Redesigning a minibinder for octopus D-dopachrome decarboxylase

The target is D-dopachrome decarboxylase from Octopus, and the binder is a 69-residue helical minibinder. Every structure and outcome below is a computer prediction, not a laboratory measurement, so whether any of these designs really binds is unknown.

Target sequence: MPICLLRTSLPRTGIPKAFEKHLSHKIAELLGKPIEKMSVIVHSDLAFCRAGSYDPAAFLEIRAIDVITASTTPKYTQVMVDYLSHNLSLPKERVYLQYVPLDKTHVGSGAP

Starting binder sequence: SPEEEARRGREEFEALLVRMLRHGDPRRAREVLRFFLEMARTYAPDYGVAEEEALRMARRAFRRWRRAR

Predicted starting complex, target first:
Amino acid sequence: MPICLLRTSLPRTGIPKAFEKHLSHKIAELLGKPIEKMSVIVHSDLAFCRAGSYDPAAFLEIRAIDVITASTTPKYTQVMVDYLSHNLSLPKERVYLQYVPLDKTHVGSGAP
Amino acid sequence: SPEEEARRGREEFEALLVRMLRHGDPRRAREVLRFFLEMARTYAPDYGVAEEEALRMARRAFRRWRRAR
Repeated sequence: MPICLLRTSLPRTGIPKAFEKHLSHKIAELLGKPIEKMSVIVHSDLAFCRAGSYDPAAFLEIRAIDVITASTTPKYTQVMVDYLSHNLSLPKERVYLQYVPLDKTHVGSGAP
Repeated sequence: SPEEEARRGREEFEALLVRMLRHGDPRRAREVLRFFLEMARTYAPDYGVAEEEALRMARRAFRRWRRAR
């Protein structure tokens, strides 16, 4: 179950309507995970200072089981920086990725 | 009303299109247009804008953007 959090100083109006859905599909394709297991949260309008600048920025955190390794993440970063830069109209140097490998025993869902 | 929602959707979509062009490189205009039309097609349904209209709006925004550069 991938869990993805996009944090940005952009106003919500600067983000496409329903962007969470489009981002979910993009990351699912990237990771080779079923869309049904994706969770995407978008936090806009944040106070965000990076490299001493308040210029608009975006930070995407991807938490996932099995697919986050030293050999996979460089490709993921290349793809996602390009994607977010274009879709959010941000300079590539203001787009940041972080990856958190999850242990499947630390992830659960509410099913009876 | 349906008519008011449709008008609001088009207005919001146009604003998005203008914003998406802010950082486009005018020296690479053909590449900018290609990505821009793809993005317009991708997001138009969420604003209730039909694809044909979305592409017309996008080409209009692109022409305005080019003239301003």

The starting design was modelled against two stretches of the target: one running from T13 to H22, the other from D82 to K92. On binder helix 1, E12 formed a salt bridge with target K17, L16 packed on P16, and R19 packed on G14 while its backbone hydrogen-bonded to S89. In the loop that follows, H23 reached S89. On helix 2, F35 lay against H86, M39 against N87, and Y43 among P16, F19, H22 and N87. Further along, D46 paired with K21 and H22, and Y47 met K17. This was the first baseline. Each design below changed one or more binder residues and was compared with the baseline of the moment.

1. The first design carried H23T + M39S + Y47L. In the baseline, the H23 side chain hydrogen-bonded to the backbone of target S89 and packed against it, M39 packed on N87, and the Y47 side chain hydrogen-bonded to the backbone of K17. With the three mutations in place, predicted binding fell sharply, and the baseline stood. The model gave no trustworthy placement for any of the new side chains. All three are smaller than the originals, which may have cost contact, but the mutations cannot be judged separately.

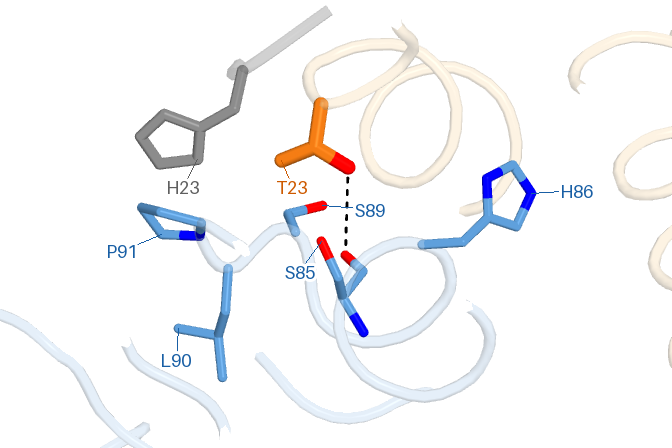
H23T in close-up, with the old side chain in gray, the new one in orange and target residues S85, H86, S89, L90 and P91 in blue. In every panel, a dashed line is a polar contact in that particular model; the text follows the consensus of the predictions, so the two can differ.

2. Next came D46K, on helix 2. D46 formed a salt bridge with target K21, hydrogen-bonded to H22, and packed on K17 and A18. Computed for D46K: much weaker binding to the target, so D46 stayed. The position of the new lysine could not be modelled with confidence. The likely reason is charge: a positive side chain replaced a negative one beside the target's K17 and K21.

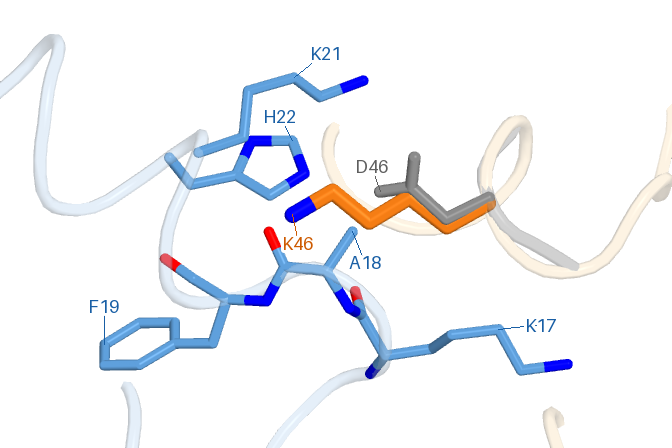
D46K laid onto the earlier design's pose, near target residues K17, A18, K21 and H22, with F19 also drawn.

3. This design changed E52A, on helix 3, where the glutamate had no steady contact with the target. The predicted change in binding was essentially none, and the baseline was kept. The alanine made no steady contact either, which fits a position outside the interface.

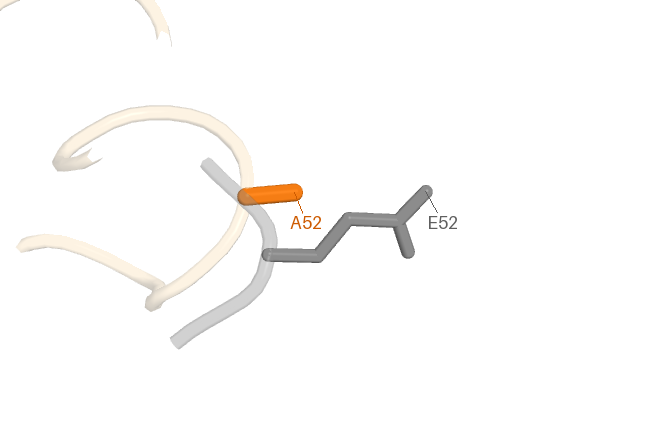
E52A in close-up, with no target residue near enough to be drawn.

4. Three mutations came together here: G24A + V32L + M39E. G24, in the loop, and V32, on helix 2, had no steady target contact, while M39 packed on target N87. Following these changes, the complex was predicted to be far more stable, and this design became the baseline. A24 and L32 now grazed H86, and E39 lightly touched Y83 and N87. Elsewhere, M20 gained packing on H86 and N87, and H23 on L90, while R19 lost G14, Y43 lost F19 and D46 lost K17. Added nonpolar surface near H86 may have helped, but the trio cannot be untangled.

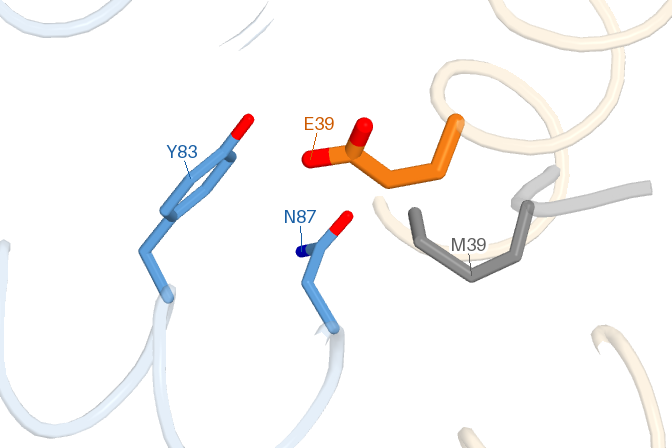
M39E in close-up, beside target residues Y83 and N87.

5. D46N returned to the aspartate on helix 2, which still held its salt bridge with target K21 and its hydrogen bond to H22 and packed on A18. It was a large predicted regression from the baseline, and D46 was retained. N46 instead hydrogen-bonded to the backbone of K17 and packed on that residue. R19 regained G14, but M20 lost N87. Asparagine is close to aspartate in size but uncharged, so losing the charge pairing with K21 is the probable cause.

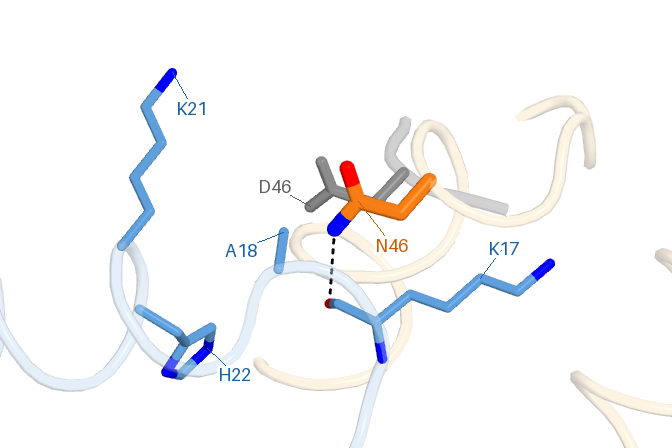
D46N in close-up, facing target residues K17, A18, K21 and H22.

6. D46L put a nonpolar side chain at the same position, in place of the aspartate's contacts with target A18, K21 and H22. With D46L in place, predicted binding fell steeply, leaving the baseline as it was. The leucine had no reliable modelled position. It can offer neither a charge to K21 nor a hydrogen bond to H22, which probably explains the drop.

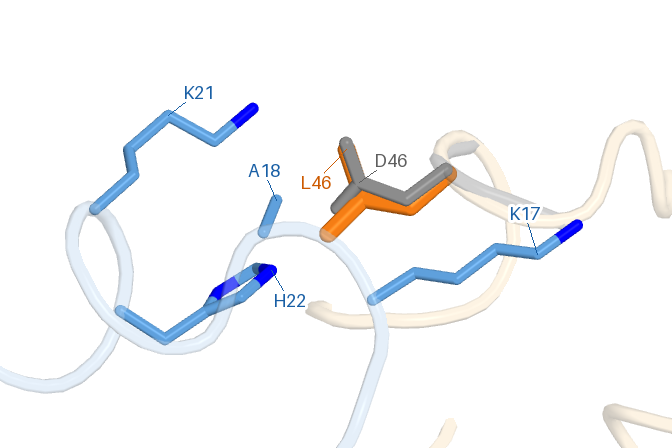
D46L laid onto the earlier design's pose, near target residues K17, A18, K21 and H22.

7. E39D kept the negative charge on helix 2 but shortened the side chain. E39 had only lightly touched target Y83 and N87. Computed for E39D: much weaker binding to the target, so E39 remained. D39 actually gained a hydrogen bond to H86, and R19 packed on G14 again, while M20 lost its packing on N87. The shorter reach may have disturbed the neighbouring fit, though these contacts do not account for so large a fall.

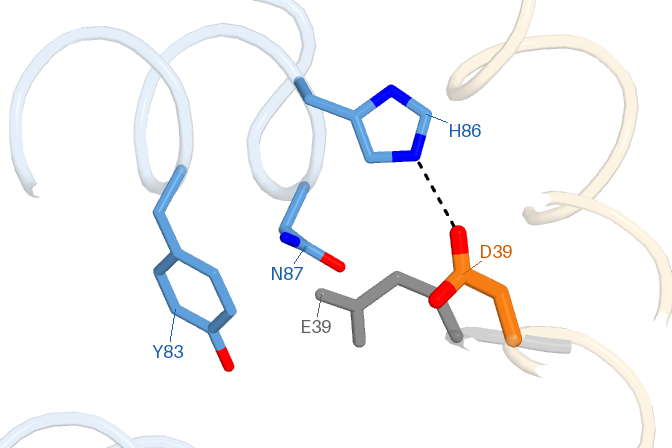
E39D in close-up, with target residues Y83, H86 and N87.

8. R19L replaced the arginine on helix 1, whose backbone hydrogen-bonded to target S89. The predicted change in binding was a large decrease, and R19 was kept. The model could not place L19 with confidence. Leucine lacks arginine's length and positive charge, which may matter here, but no charged partner was seen for R19, so the cause remains open.

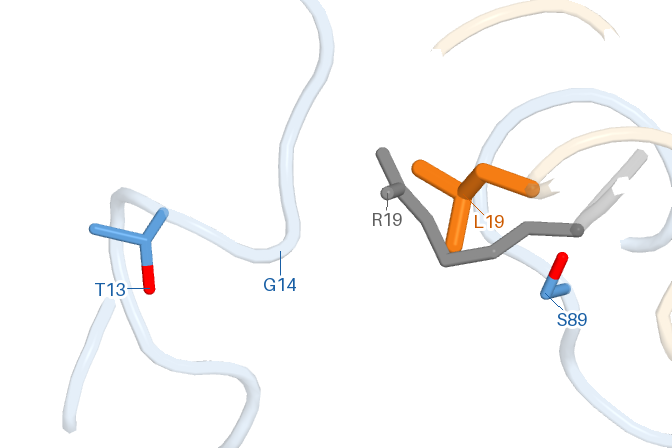
R19L in close-up, near target residues T13, G14 and S89.

9. T42I was a change on helix 2, where T42 packed on target H22. Following T42I, the complex was predicted to be more stable, by a clear margin, and I42 joined the baseline. The isoleucine still packed on H22, while L32 and F35 now both packed on H86. Isoleucine is larger and less polar than threonine, so it probably gives H22 a better nonpolar surface.

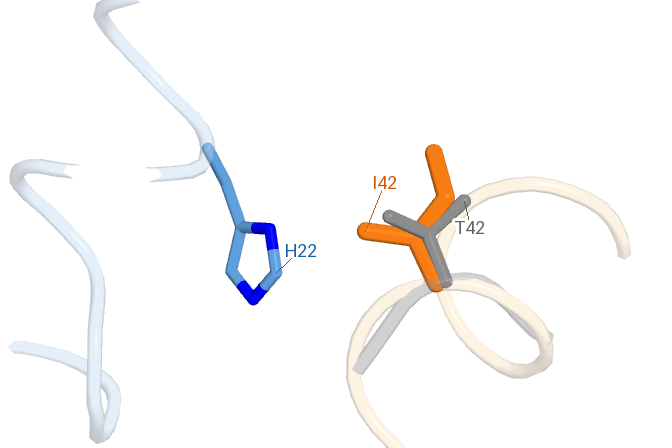
T42I in close-up, against target residue H22.

10. This design combined R19T + L32N + D46Q. R19 packed on target S89 and hydrogen-bonded to it through its backbone, L32 packed on H86, and D46 held K21 and H22 while packing on A18. The result was a large predicted regression from the baseline, which did not change. None of the three new side chains had a dependable position. Glutamine cannot replace aspartate's charge beside K21, a likely contributor, but the shares of the three are unknown.

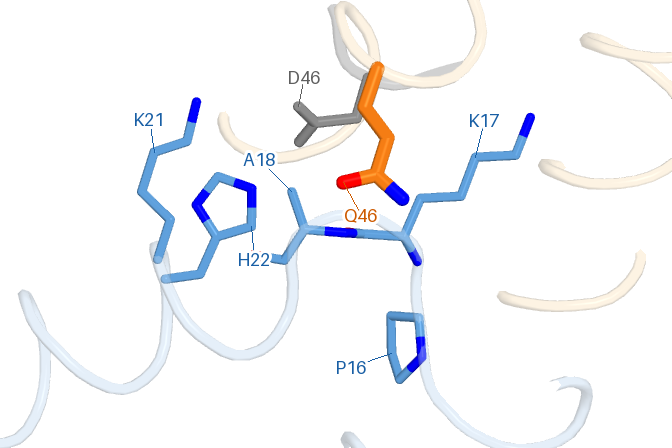
D46Q laid onto the earlier design's pose, near target residues P16, K17, A18, K21 and H22.

11. R28F + F35L + D46E followed. R28, in the loop, formed a salt bridge with target D82 despite sitting near the like-charged K92. F35 packed on H86, and D46 made its usual contacts with A18, K21 and H22. With these mutations, predicted binding dropped heavily, and the baseline held. E46 kept the salt bridge and hydrogen bond and also packed on H22. F28, however, had no steady contact, L35 only brushed H86, and L32 lost H86. The missing R28–D82 charge pair may be part of the cause, but no mutation was isolated.

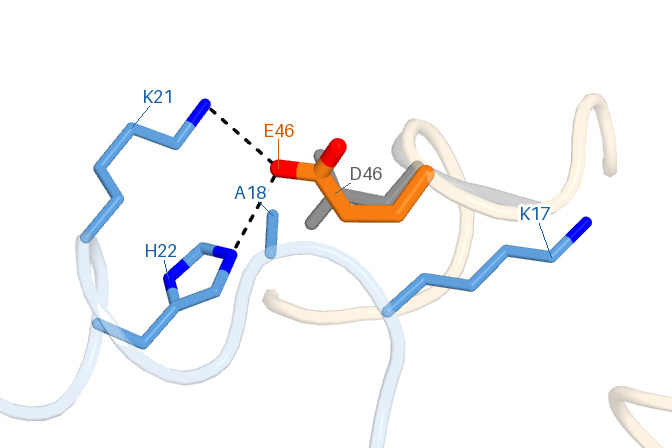
D46E in close-up, with target residues K17, A18, K21 and H22.

12. R19T + R28H + Y47W changed three contact residues. R19 met target S89, R28 paired with D82, and the Y47 side chain hydrogen-bonded to the backbone of K17 and packed on it. Computed for the trio: much weaker binding to the target, so all three original residues stayed. The new side chains had no confidently modelled positions. Threonine's loss of arginine's size and charge may have contributed, but the effects cannot be divided.

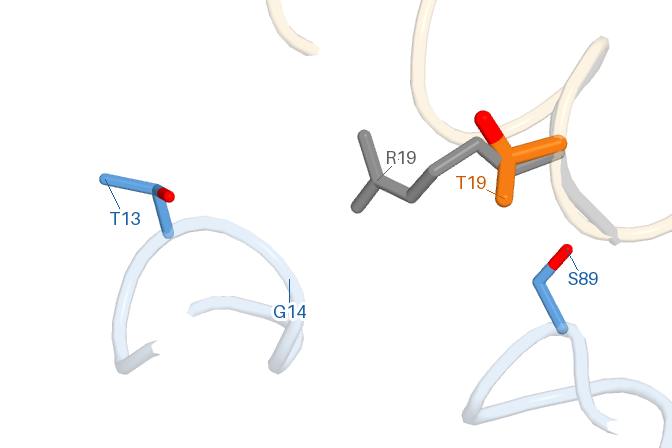
R19T laid onto the earlier design's pose, near target residues T13, G14 and S89.

13. Y43W exchanged one aromatic residue for a larger one on helix 2. Y43 packed on target P16, H22 and N87 and hydrogen-bonded to N87. The predicted change in binding was a large decrease, and Y43 stayed. Yet W43 kept all those contacts and added packing on F19. The contacts therefore do not explain the loss; tryptophan's extra bulk may fit poorly.

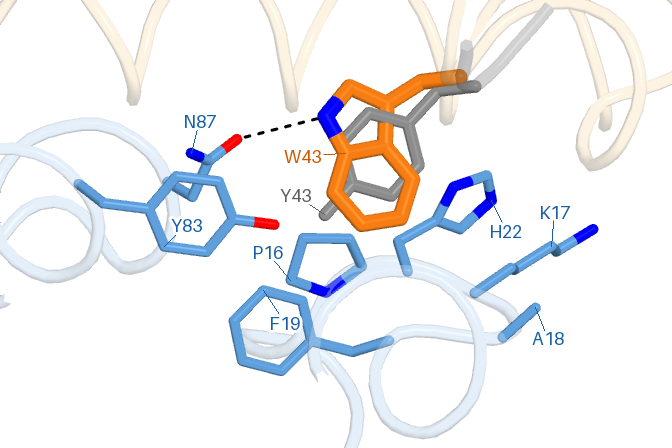
Y43W in close-up, among target residues P16, K17, A18, F19, H22, Y83 and N87.

14. E39I + Y43L + Y47Q changed three positions along helix 2. By now E39 hydrogen-bonded to target N87, as did Y43, which also packed on P16, H22 and N87. Y47 contacted K17. Following these mutations, the complex was predicted to be far less stable, and the baseline remained. No new side chain was placed reliably. Isoleucine and leucine cannot make side-chain hydrogen bonds to N87, a plausible part of the loss, though the three were never separated.

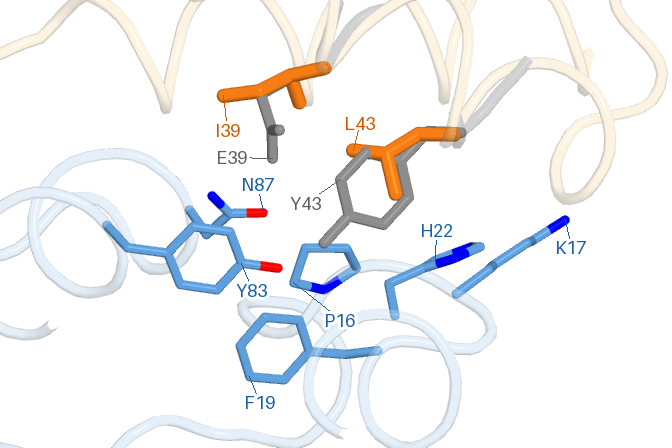
E39I and Y43L laid onto the earlier design's pose, near target residues P16, K17, F19, H22, Y83 and N87.

15. M20H altered helix 1, where M20 packed on target H86 and N87. It was a large predicted regression from the baseline, so the methionine was kept. H20 still packed on both residues and added hydrogen bonds to each, while L32 lost its packing on H86. More polar contacts did not bring a better prediction. Losing methionine's flexible, nonpolar side chain may matter, but the contacts leave the size of the drop unexplained.

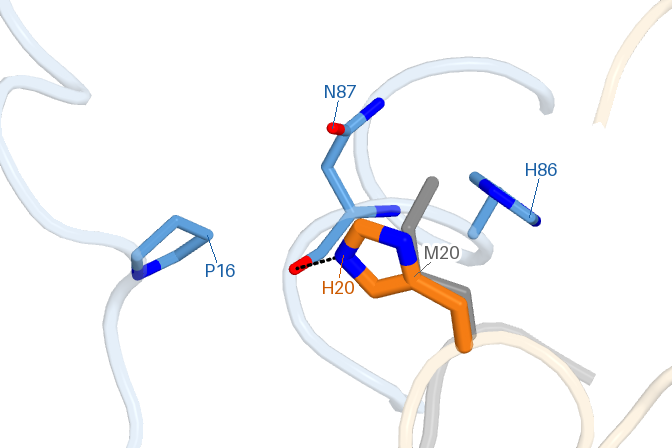
M20H in close-up, with target residues P16, H86 and N87.

16. R19N + A24M + L32A came as a set. R19 contacted target S89, A24 grazed H86, and L32 packed on H86. With the set in place, predicted binding fell far below the baseline, which was retained. N19 kept its backbone hydrogen bond to S89 but not the packing, M24 packed on H86, and A32 had no steady contact. Alanine's smaller nonpolar surface may have cost contact at H86, but the blame cannot be assigned.

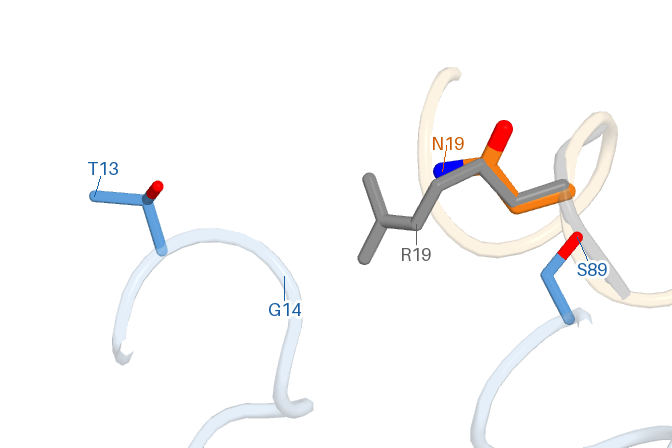
R19N in close-up, near target residues T13, G14 and S89.

17. D46F placed an aromatic side chain where D46 packed on target A18, paired with K21 and hydrogen-bonded to H22. Computed for D46F: much weaker binding to the target, and the aspartate stayed. F46 kept only the packing on A18. R19 regained G14, and M20 gained a backbone hydrogen bond to H86, but L32 lost H86. The missing negative charge beside K21 is again the likeliest reason.

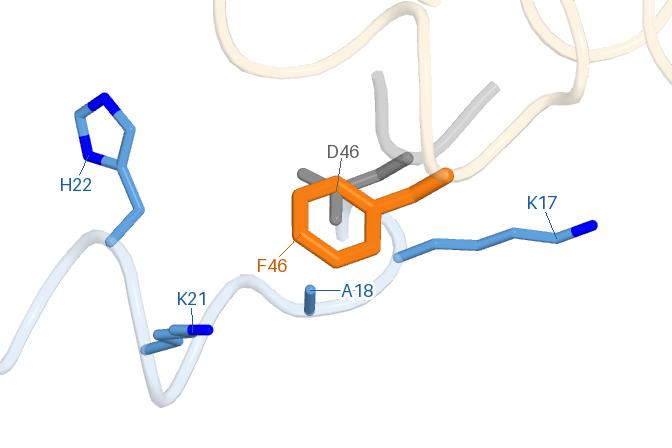
D46F in close-up, facing target residues K17, A18, K21 and H22.

The best design overall was the one that added T42I to G24A + V32L + M39E. It was predicted to bind far better than the starting design.

Final binder sequence: SPEEEARRGREEFEALLVRMLRHADPRRARELLRFFLEEARIYAPDYGVAEEEALRMARRAFRRWRRAR

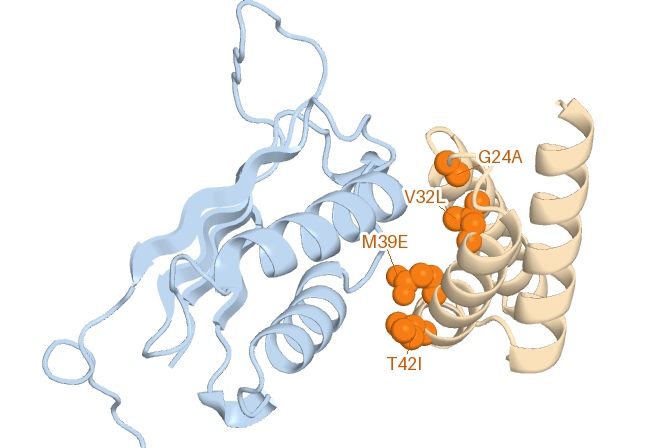
The whole final complex, with the target in pale blue, the binder in pale orange and the side chains that differ from the start (A24, L32, E39 and I42) as orange spheres.

What does this target want from a binder? The predictions most clearly favor a negative charge at binder position 46, facing target K21 and H22. Lysine, asparagine, leucine and phenylalanine each did much worse there alone. Glutamate kept the key contacts but was tried only alongside other changes, so it remains unsettled. E12, which pairs with K17, was never varied.

Around H86 and N87, the predictions favor M20 over histidine and a glutamate at 39 over the shorter aspartate. L32 and F35 supply nonpolar contact with H86, though their replacements were tested only in groups. At 42, facing H22, isoleucine was preferred to threonine.

Y43 is best left as tyrosine: tryptophan did much worse even with its contacts intact. R19 is best left as arginine, since leucine alone was costly, for reasons not fully clear. H23, R28 and Y47 make sensible polar or charged contacts with S89, D82 and K17, and keeping them is the cautious choice, although none was tested alone. Position 52, away from the interface, appears free to change.

The main things to avoid are removing the acid at 46 and assuming that more contacts mean better binding. Several designs gained contacts and were still predicted to be much worse.